The binder covers one face of a small, strand-rich protein: a greasy patch of aromatic and aliphatic side chains, edged by charged residues and running into a flexible, glycine-ended tail. The target is the molybdopterin synthase sulfur carrier subunit from Pseudomonadota (the sequence may be one domain of it), whose C-terminal glycine pair carries the sulfur used to build the molybdenum cofactor. The binder is an antibody Fv. Structures and outcomes alike were computed, by judging how well each modelled interface held together; nothing was measured at the bench.

Target: MSKPITLLYFAWLRERIGLAHEEIVLPDDVDTVEALIGYLRARGPRYAEALRPHETIRCAINQDFVEAGSRIHANDEVAFFPPVTGG

Starting design: VH: QVQLVQSGAEVKKPGASVKVSCKASGYTDLHYNIHWVRQAPGQGLEWMGWIYMSNGRTNFAQIFQGRVTLTRDTSISTAYMDLNRLKSDDTAVYYCARSEYYVPGVSYGGMEVWGAGTTVTVSS VL: DIQMTQSPSSLSASVGDRVTITCQASQDINIALNWYQQQPGKAPKLLIYDADNLETGVPSRFSGSGSGTDFTFTISSLQPEDIGTYYCQQSYLFFTFGGGTKLEIK

Residues are numbered sequentially along each chain, not by an antibody scheme. In the starting model the heavy chain did most of the work. Its CDR-H3 crossed the greasy patch: Y101 lay over the target's L8, F10 and A79, while V103 and V106 sat against F65 and F81. At the rim, heavy E100 paired with the target's R14, and heavy R57 with its D64. Heavy D29, H31 and Y52 reached the target's H21 and E77. The light chain contributed only N30, against the target's V84.

### Heavy G105L

The first design put leucine in place of glycine at heavy position 105, in CDR-H3. The substitution was predicted to be destabilizing for binding, and the starting design stayed the incumbent. G105 had only grazed the target's F65. The new leucine could not be placed with confidence, so its contacts say little. Possibly a bulky side chain was hard to fit where glycine had offered none.

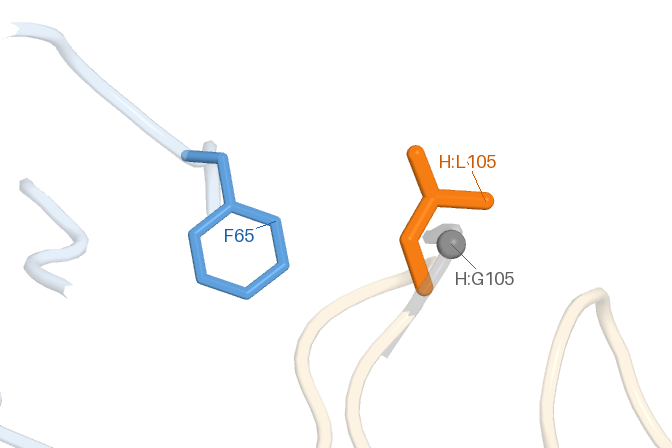
Heavy G105L beside the target's F65, with the old side chain in gray, the new one in orange and the target in blue. These views use one predicted model apiece and draw its polar contacts as dashes; the text follows the consensus of the predictions, so the two can differ.

### Heavy P104A

This design replaced the neighbouring CDR-H3 proline with alanine. Where P104A was made, predicted affinity was preserved, and the incumbent was kept. The proline had skimmed the target's Q63 and F65; the alanine touched only F65, and lightly. Next door, heavy V103 lost its contact with the target's A60. These were small losses at the edge of the patch, which may be why the prediction hardly moved.

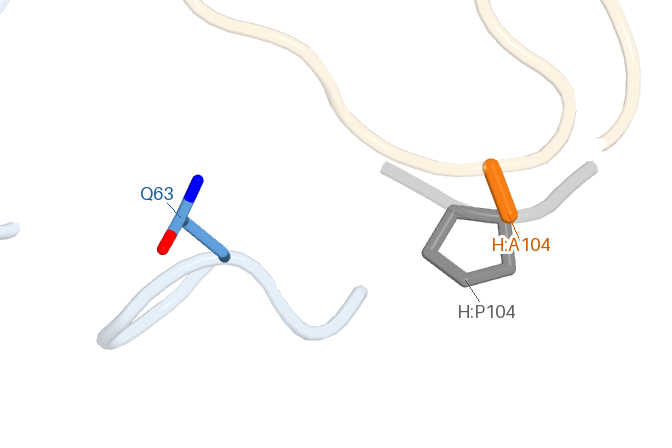
Heavy P104A, drawn with the target's Q63.

### Heavy V106Y

Here a tyrosine took the place of valine at heavy position 106, further along CDR-H3. With V106Y applied, contact with the target was expected to strengthen, and the design became the new incumbent. The valine had rested against the target's F65, F81 and V84. The tyrosine kept all three and added a hydrogen bond to the backbone of P82, while heavy W50 came to rest against Q63. A larger aromatic side chain probably suited this mostly greasy pocket better than a small aliphatic one.

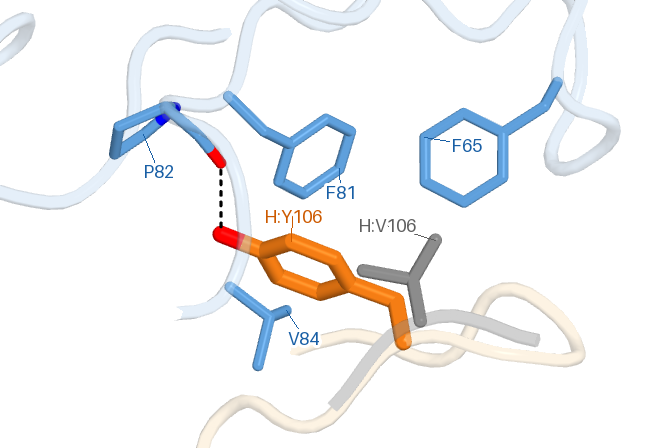
Heavy V106Y among the target's F65, F81, P82 and V84.

### Heavy Y108L

This design, built on V106Y, swapped tyrosine for leucine at heavy position 108, near the end of CDR-H3. The substitution was modelled as stabilizing for binding, and it was carried forward. The tyrosine had lain against the target's F10 and hydrogen-bonded to the backbone of A11. The leucine gave up that bond but touched both F10 and F81. The likely reason is that a purely hydrophobic side chain matched two phenylalanines well enough to outweigh one lost polar contact.

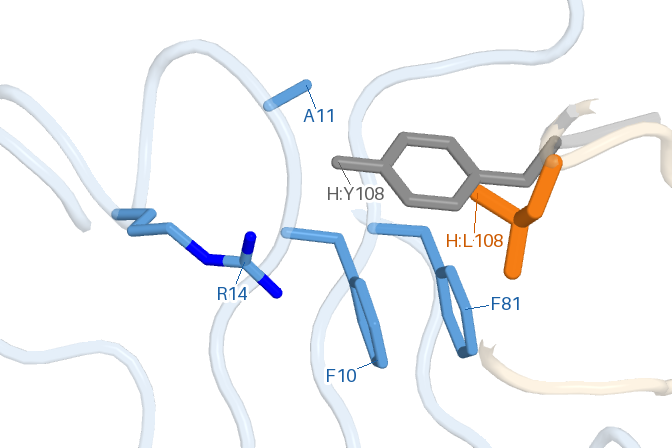
Heavy Y108L near the target's F10, A11, R14 and F81.

### Heavy R57Y

Attention moved to CDR-H2, where tyrosine replaced arginine at heavy position 57. Where R57Y was made, predicted affinity slipped, and the incumbent stayed as it was. In that incumbent, R57 hydrogen-bonded to the backbone of the target's N62. The tyrosine made only glancing contact with N62 and Q63. Losing the polar anchor without gaining a firm contact plausibly accounts for the drop.

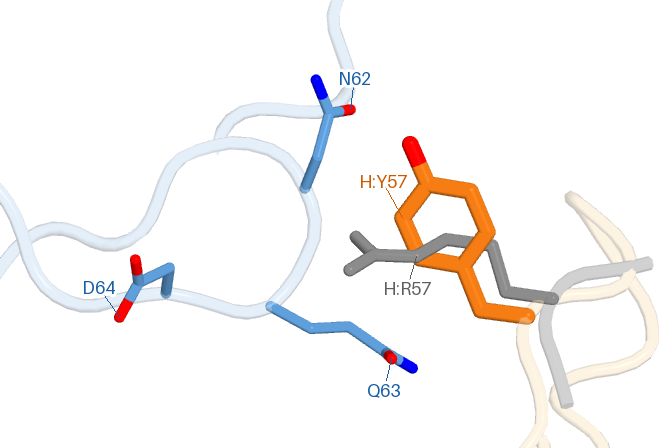
Heavy R57Y at the target's N62, Q63 and D64.

### Heavy Y101M

At heavy position 101, in the middle of CDR-H3, methionine replaced tyrosine. With Y101M applied, contact with the target was expected to weaken, and the design was not carried forward. The tyrosine had covered the target's L8, F10, Q63, A79 and F81 and hydrogen-bonded to the backbone of Q63. The methionine still covered most of that patch but lost A79 and the hydrogen bond, and heavy V103 lost touch with D64. Methionine is greasy enough for the site, but it has no hydroxyl with which to replace the tyrosine's polar contact, a probable part of the cost.

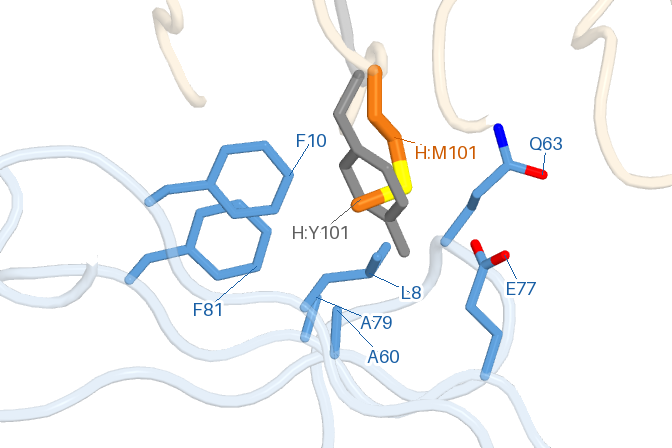
Heavy Y101M over the target's L8, F10, A60, Q63, E77, A79 and F81.

### Heavy Y52N

This design put asparagine in place of tyrosine at heavy position 52, in CDR-H2. The substitution was predicted to be neutral for binding, and the incumbent held. The tyrosine had lain against the target's Q63 and E77 and hydrogen-bonded to E77; the asparagine made no steady contact at all. Other heavy residues shifted around the gap. N55 and Y101 picked up hydrogen bonds to E77, while H31 lost its own, and Y101 gave up its bond to the backbone of Q63. The new bonds to E77 may have offset what was lost.

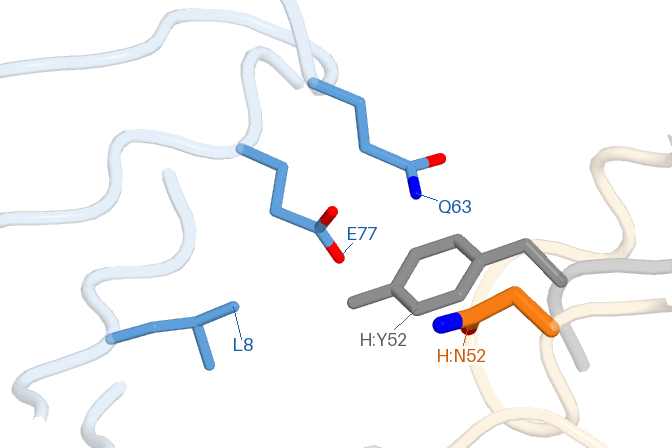
Heavy Y52N with the target's L8, Q63 and E77.

### Heavy H31F

In CDR-H1, phenylalanine replaced histidine at heavy position 31. Where H31F was made, predicted affinity climbed, and the design became the new incumbent, now carrying V106Y/Y108L/H31F. The histidine had sat against the target's L8 and H21 and hydrogen-bonded to E77. The phenylalanine dropped that bond but spread over T6, L8, H21 and the side chain of E77. Broader contact from a more hydrophobic ring is the likely source of the gain.

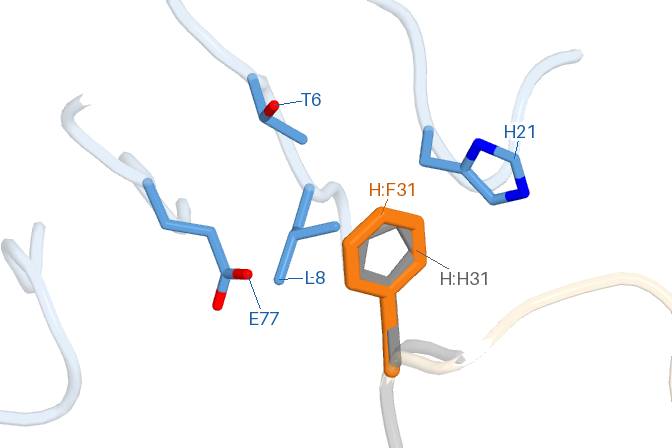
Heavy H31F facing the target's T6, L8, H21 and E77.

### Light D52T

The only light-chain substitution put threonine in place of aspartate at light position 52, in CDR-L2. With D52T applied, contact with the target was expected to persist unchanged, and the incumbent was kept. Neither side chain had a steady contact with the target. A change this far from the interface, even one that removes a charge, had little to act on.

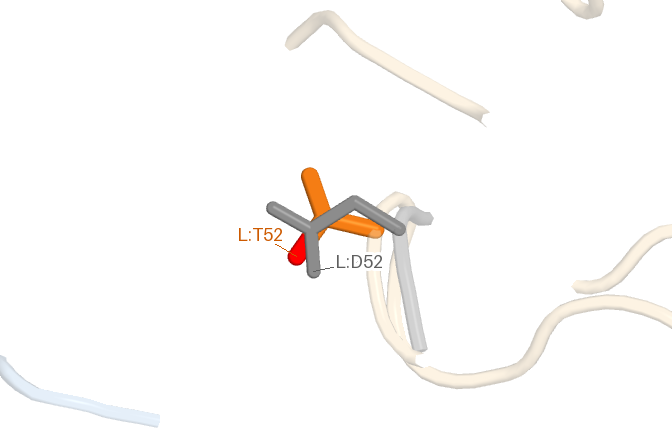
Light D52T, with no target residue close enough to be drawn.

### Heavy D29W

Back in CDR-H1, tryptophan replaced aspartate at heavy position 29. The substitution was modelled as destabilizing for binding, and the incumbent stood. The aspartate had both touched the target's H21 and hydrogen-bonded to it. The tryptophan lay against A20 and H21 without that bond. One reading is that so large a side chain sat awkwardly at this edge, and that its extra contact did not pay for the disturbance.

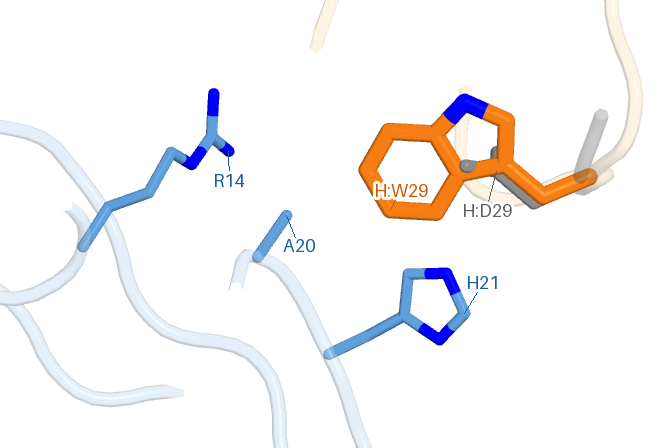
Heavy D29W near the target's R14, A20 and H21.

### Heavy D29R

The same aspartate was then changed to arginine, reversing its charge. Where D29R was made, predicted affinity slipped, and the incumbent was unchanged. The arginine still touched the target's H21, but the hydrogen bond was gone and a salt bridge to E23 had appeared. On paper that looks like a fair trade. Perhaps the long side chain fitted poorly here, as the tryptophan may have done; the contacts alone do not settle it.

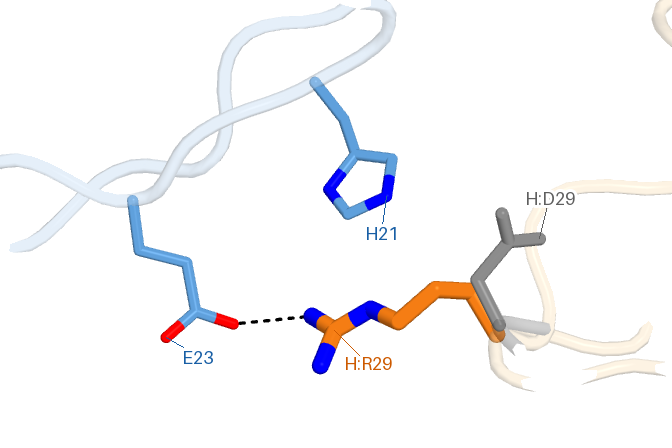
Heavy D29R reaching the target's H21 and E23.

### Heavy Y106H

This design returned to heavy position 106, replacing the incumbent's tyrosine with histidine. With Y106H applied, contact with the target was expected to weaken, and the tyrosine was kept. Yet the listed contacts were identical: F65, F81 and V84 on the target, plus the hydrogen bond to the backbone of P82. The contacts therefore do not explain the result. Histidine's smaller, more polar ring may simply have suited these greasy neighbours less well.

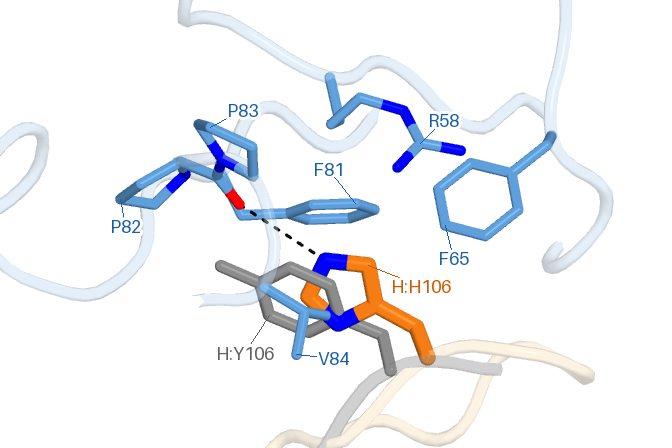
Heavy Y106H with the target's R58, F65, F81, P82, P83 and V84.

### Heavy D29H

Heavy position 29 was tried once more, with histidine for aspartate. The substitution was predicted to be neutral for binding, so the incumbent remained. The histidine kept its contact with the target's H21 but lost the hydrogen bond, while heavy E100 moved against F10. Losing the bond to H21 was evidently not enough by itself to spoil the prediction, which fits the idea that size mattered more in the tryptophan and arginine designs.

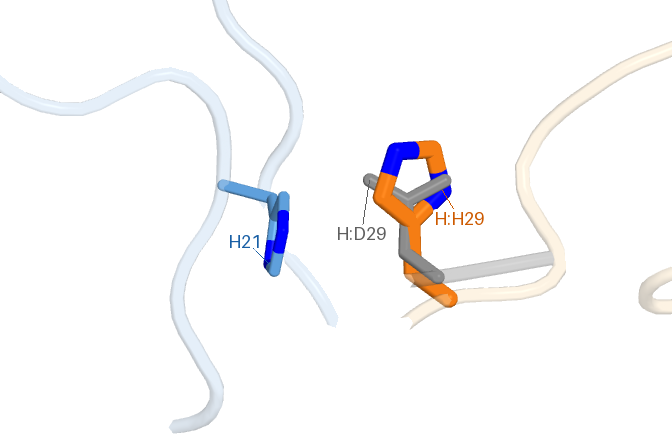
Heavy D29H beside the target's H21.

### Heavy R57Y, on the newer incumbent

The arginine-to-tyrosine substitution in CDR-H2 was repeated now that F31 was in place. Where R57Y was made, predicted affinity slipped again, and R57 was retained. This time the arginine had more to lose: a hydrogen bond to the backbone of the target's N62, contact with Q63 and a salt bridge with D64. The tyrosine merely brushed Q63. An uncharged side chain cannot replace the pairing with D64, which probably contributed.

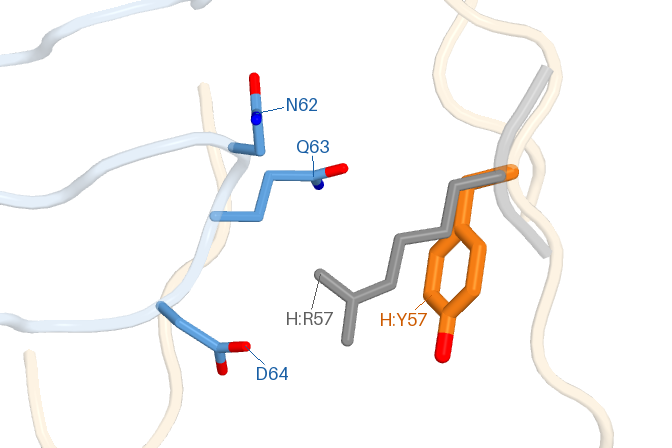
Heavy R57Y on the newer incumbent, with the target's N62, Q63 and D64.

### Heavy F31M

At heavy position 31, methionine replaced the incumbent's phenylalanine. With F31M applied, contact with the target was expected to weaken, and the phenylalanine stayed. It had touched the target's T6, L8, H21 and E77; the methionine reached only L8 and H21. Both side chains are hydrophobic, so the narrower coverage, without an aromatic ring, is the likelier reason.

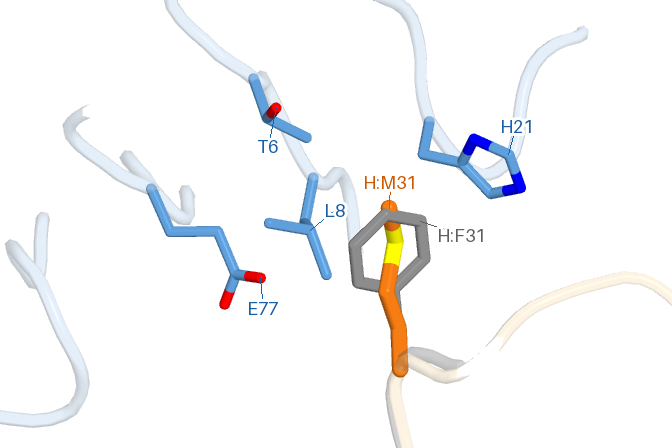
Heavy F31M by the target's T6, L8, H21 and E77.

### Heavy Y106K

The last design put lysine in place of tyrosine at heavy position 106. The substitution was modelled as strongly destabilizing for binding, and the incumbent was kept. The lysine still touched the target's F65 and F81 but lost V84 and the hydrogen bond to the backbone of P82. The damage spread: heavy D29 lost its bond to H21, E100 its salt bridge with R14, and L108 its contact with F10. Light I31 gained only a contact with G87. A positive charge among phenylalanines was probably a poor match.

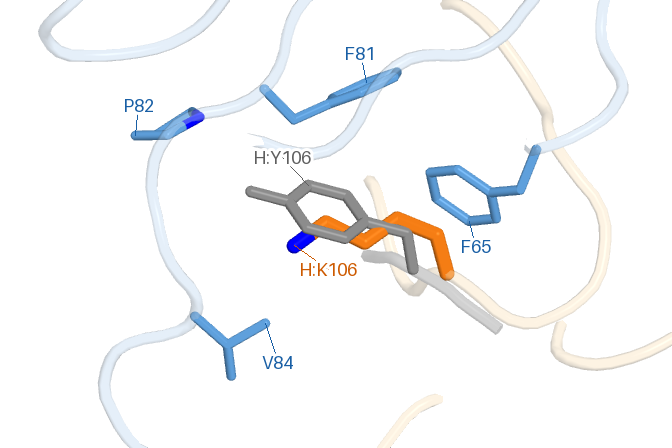
Heavy Y106K near the target's F65, F81, P82 and V84.

### The best design

The incumbent at the end was V106Y/Y108L/H31F, all in the heavy chain. It was predicted to bind far better than the starting design, though its modelled interface earned only moderate confidence.

Final design: VH: QVQLVQSGAEVKKPGASVKVSCKASGYTDLFYNIHWVRQAPGQGLEWMGWIYMSNGRTNFAQIFQGRVTLTRDTSISTAYMDLNRLKSDDTAVYYCARSEYYVPGYSLGGMEVWGAGTTVTVSS VL: DIQMTQSPSSLSASVGDRVTITCQASQDINIALNWYQQQPGKAPKLLIYDADNLETGVPSRFSGSGSGTDFTFTISSLQPEDIGTYYCQQSYLFFTFGGGTKLEIK

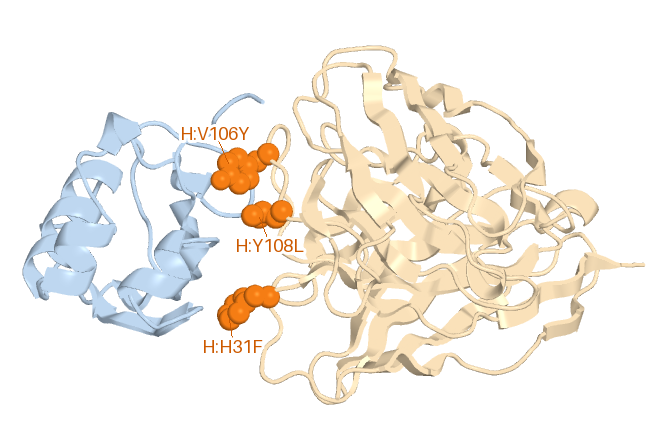
The whole final complex, with the target in pale blue, the binder in pale orange and the side chains that differ from the start as orange spheres.

### What this target wants from a binder

The predictions favored a heavy chain that lays hydrophobic and aromatic side chains over the target's greasy strands and keeps polar anchors at the rim. Position 106 favored tyrosine, against F65, F81 and V84; valine and histidine ranked lower, and lysine far lower. Position 108 favored leucine over tyrosine, against F10 and F81. Position 31 favored phenylalanine, whose ring spanned T6 to E77, over histidine or methionine. Position 101 favored tyrosine, which combines broad contact with a hydrogen bond to the backbone of Q63.

At the rim, position 57 favored arginine, near N62 and the acidic D64, in both backgrounds where tyrosine was tried. Position 29 tolerated aspartate or histidine but not tryptophan or arginine. Position 52 tolerated asparagine, at least while neighbours could reach E77. Heavy E100, opposite R14, and V103, in the greasy patch, were never varied, so their importance is only suggested by their contacts.

The predictions advised against a positive charge at position 106, large side chains at position 29 and, more tentatively, bulk at position 105. They also warned against trusting contact lists alone: histidine at 106 kept every listed contact and still ranked lower.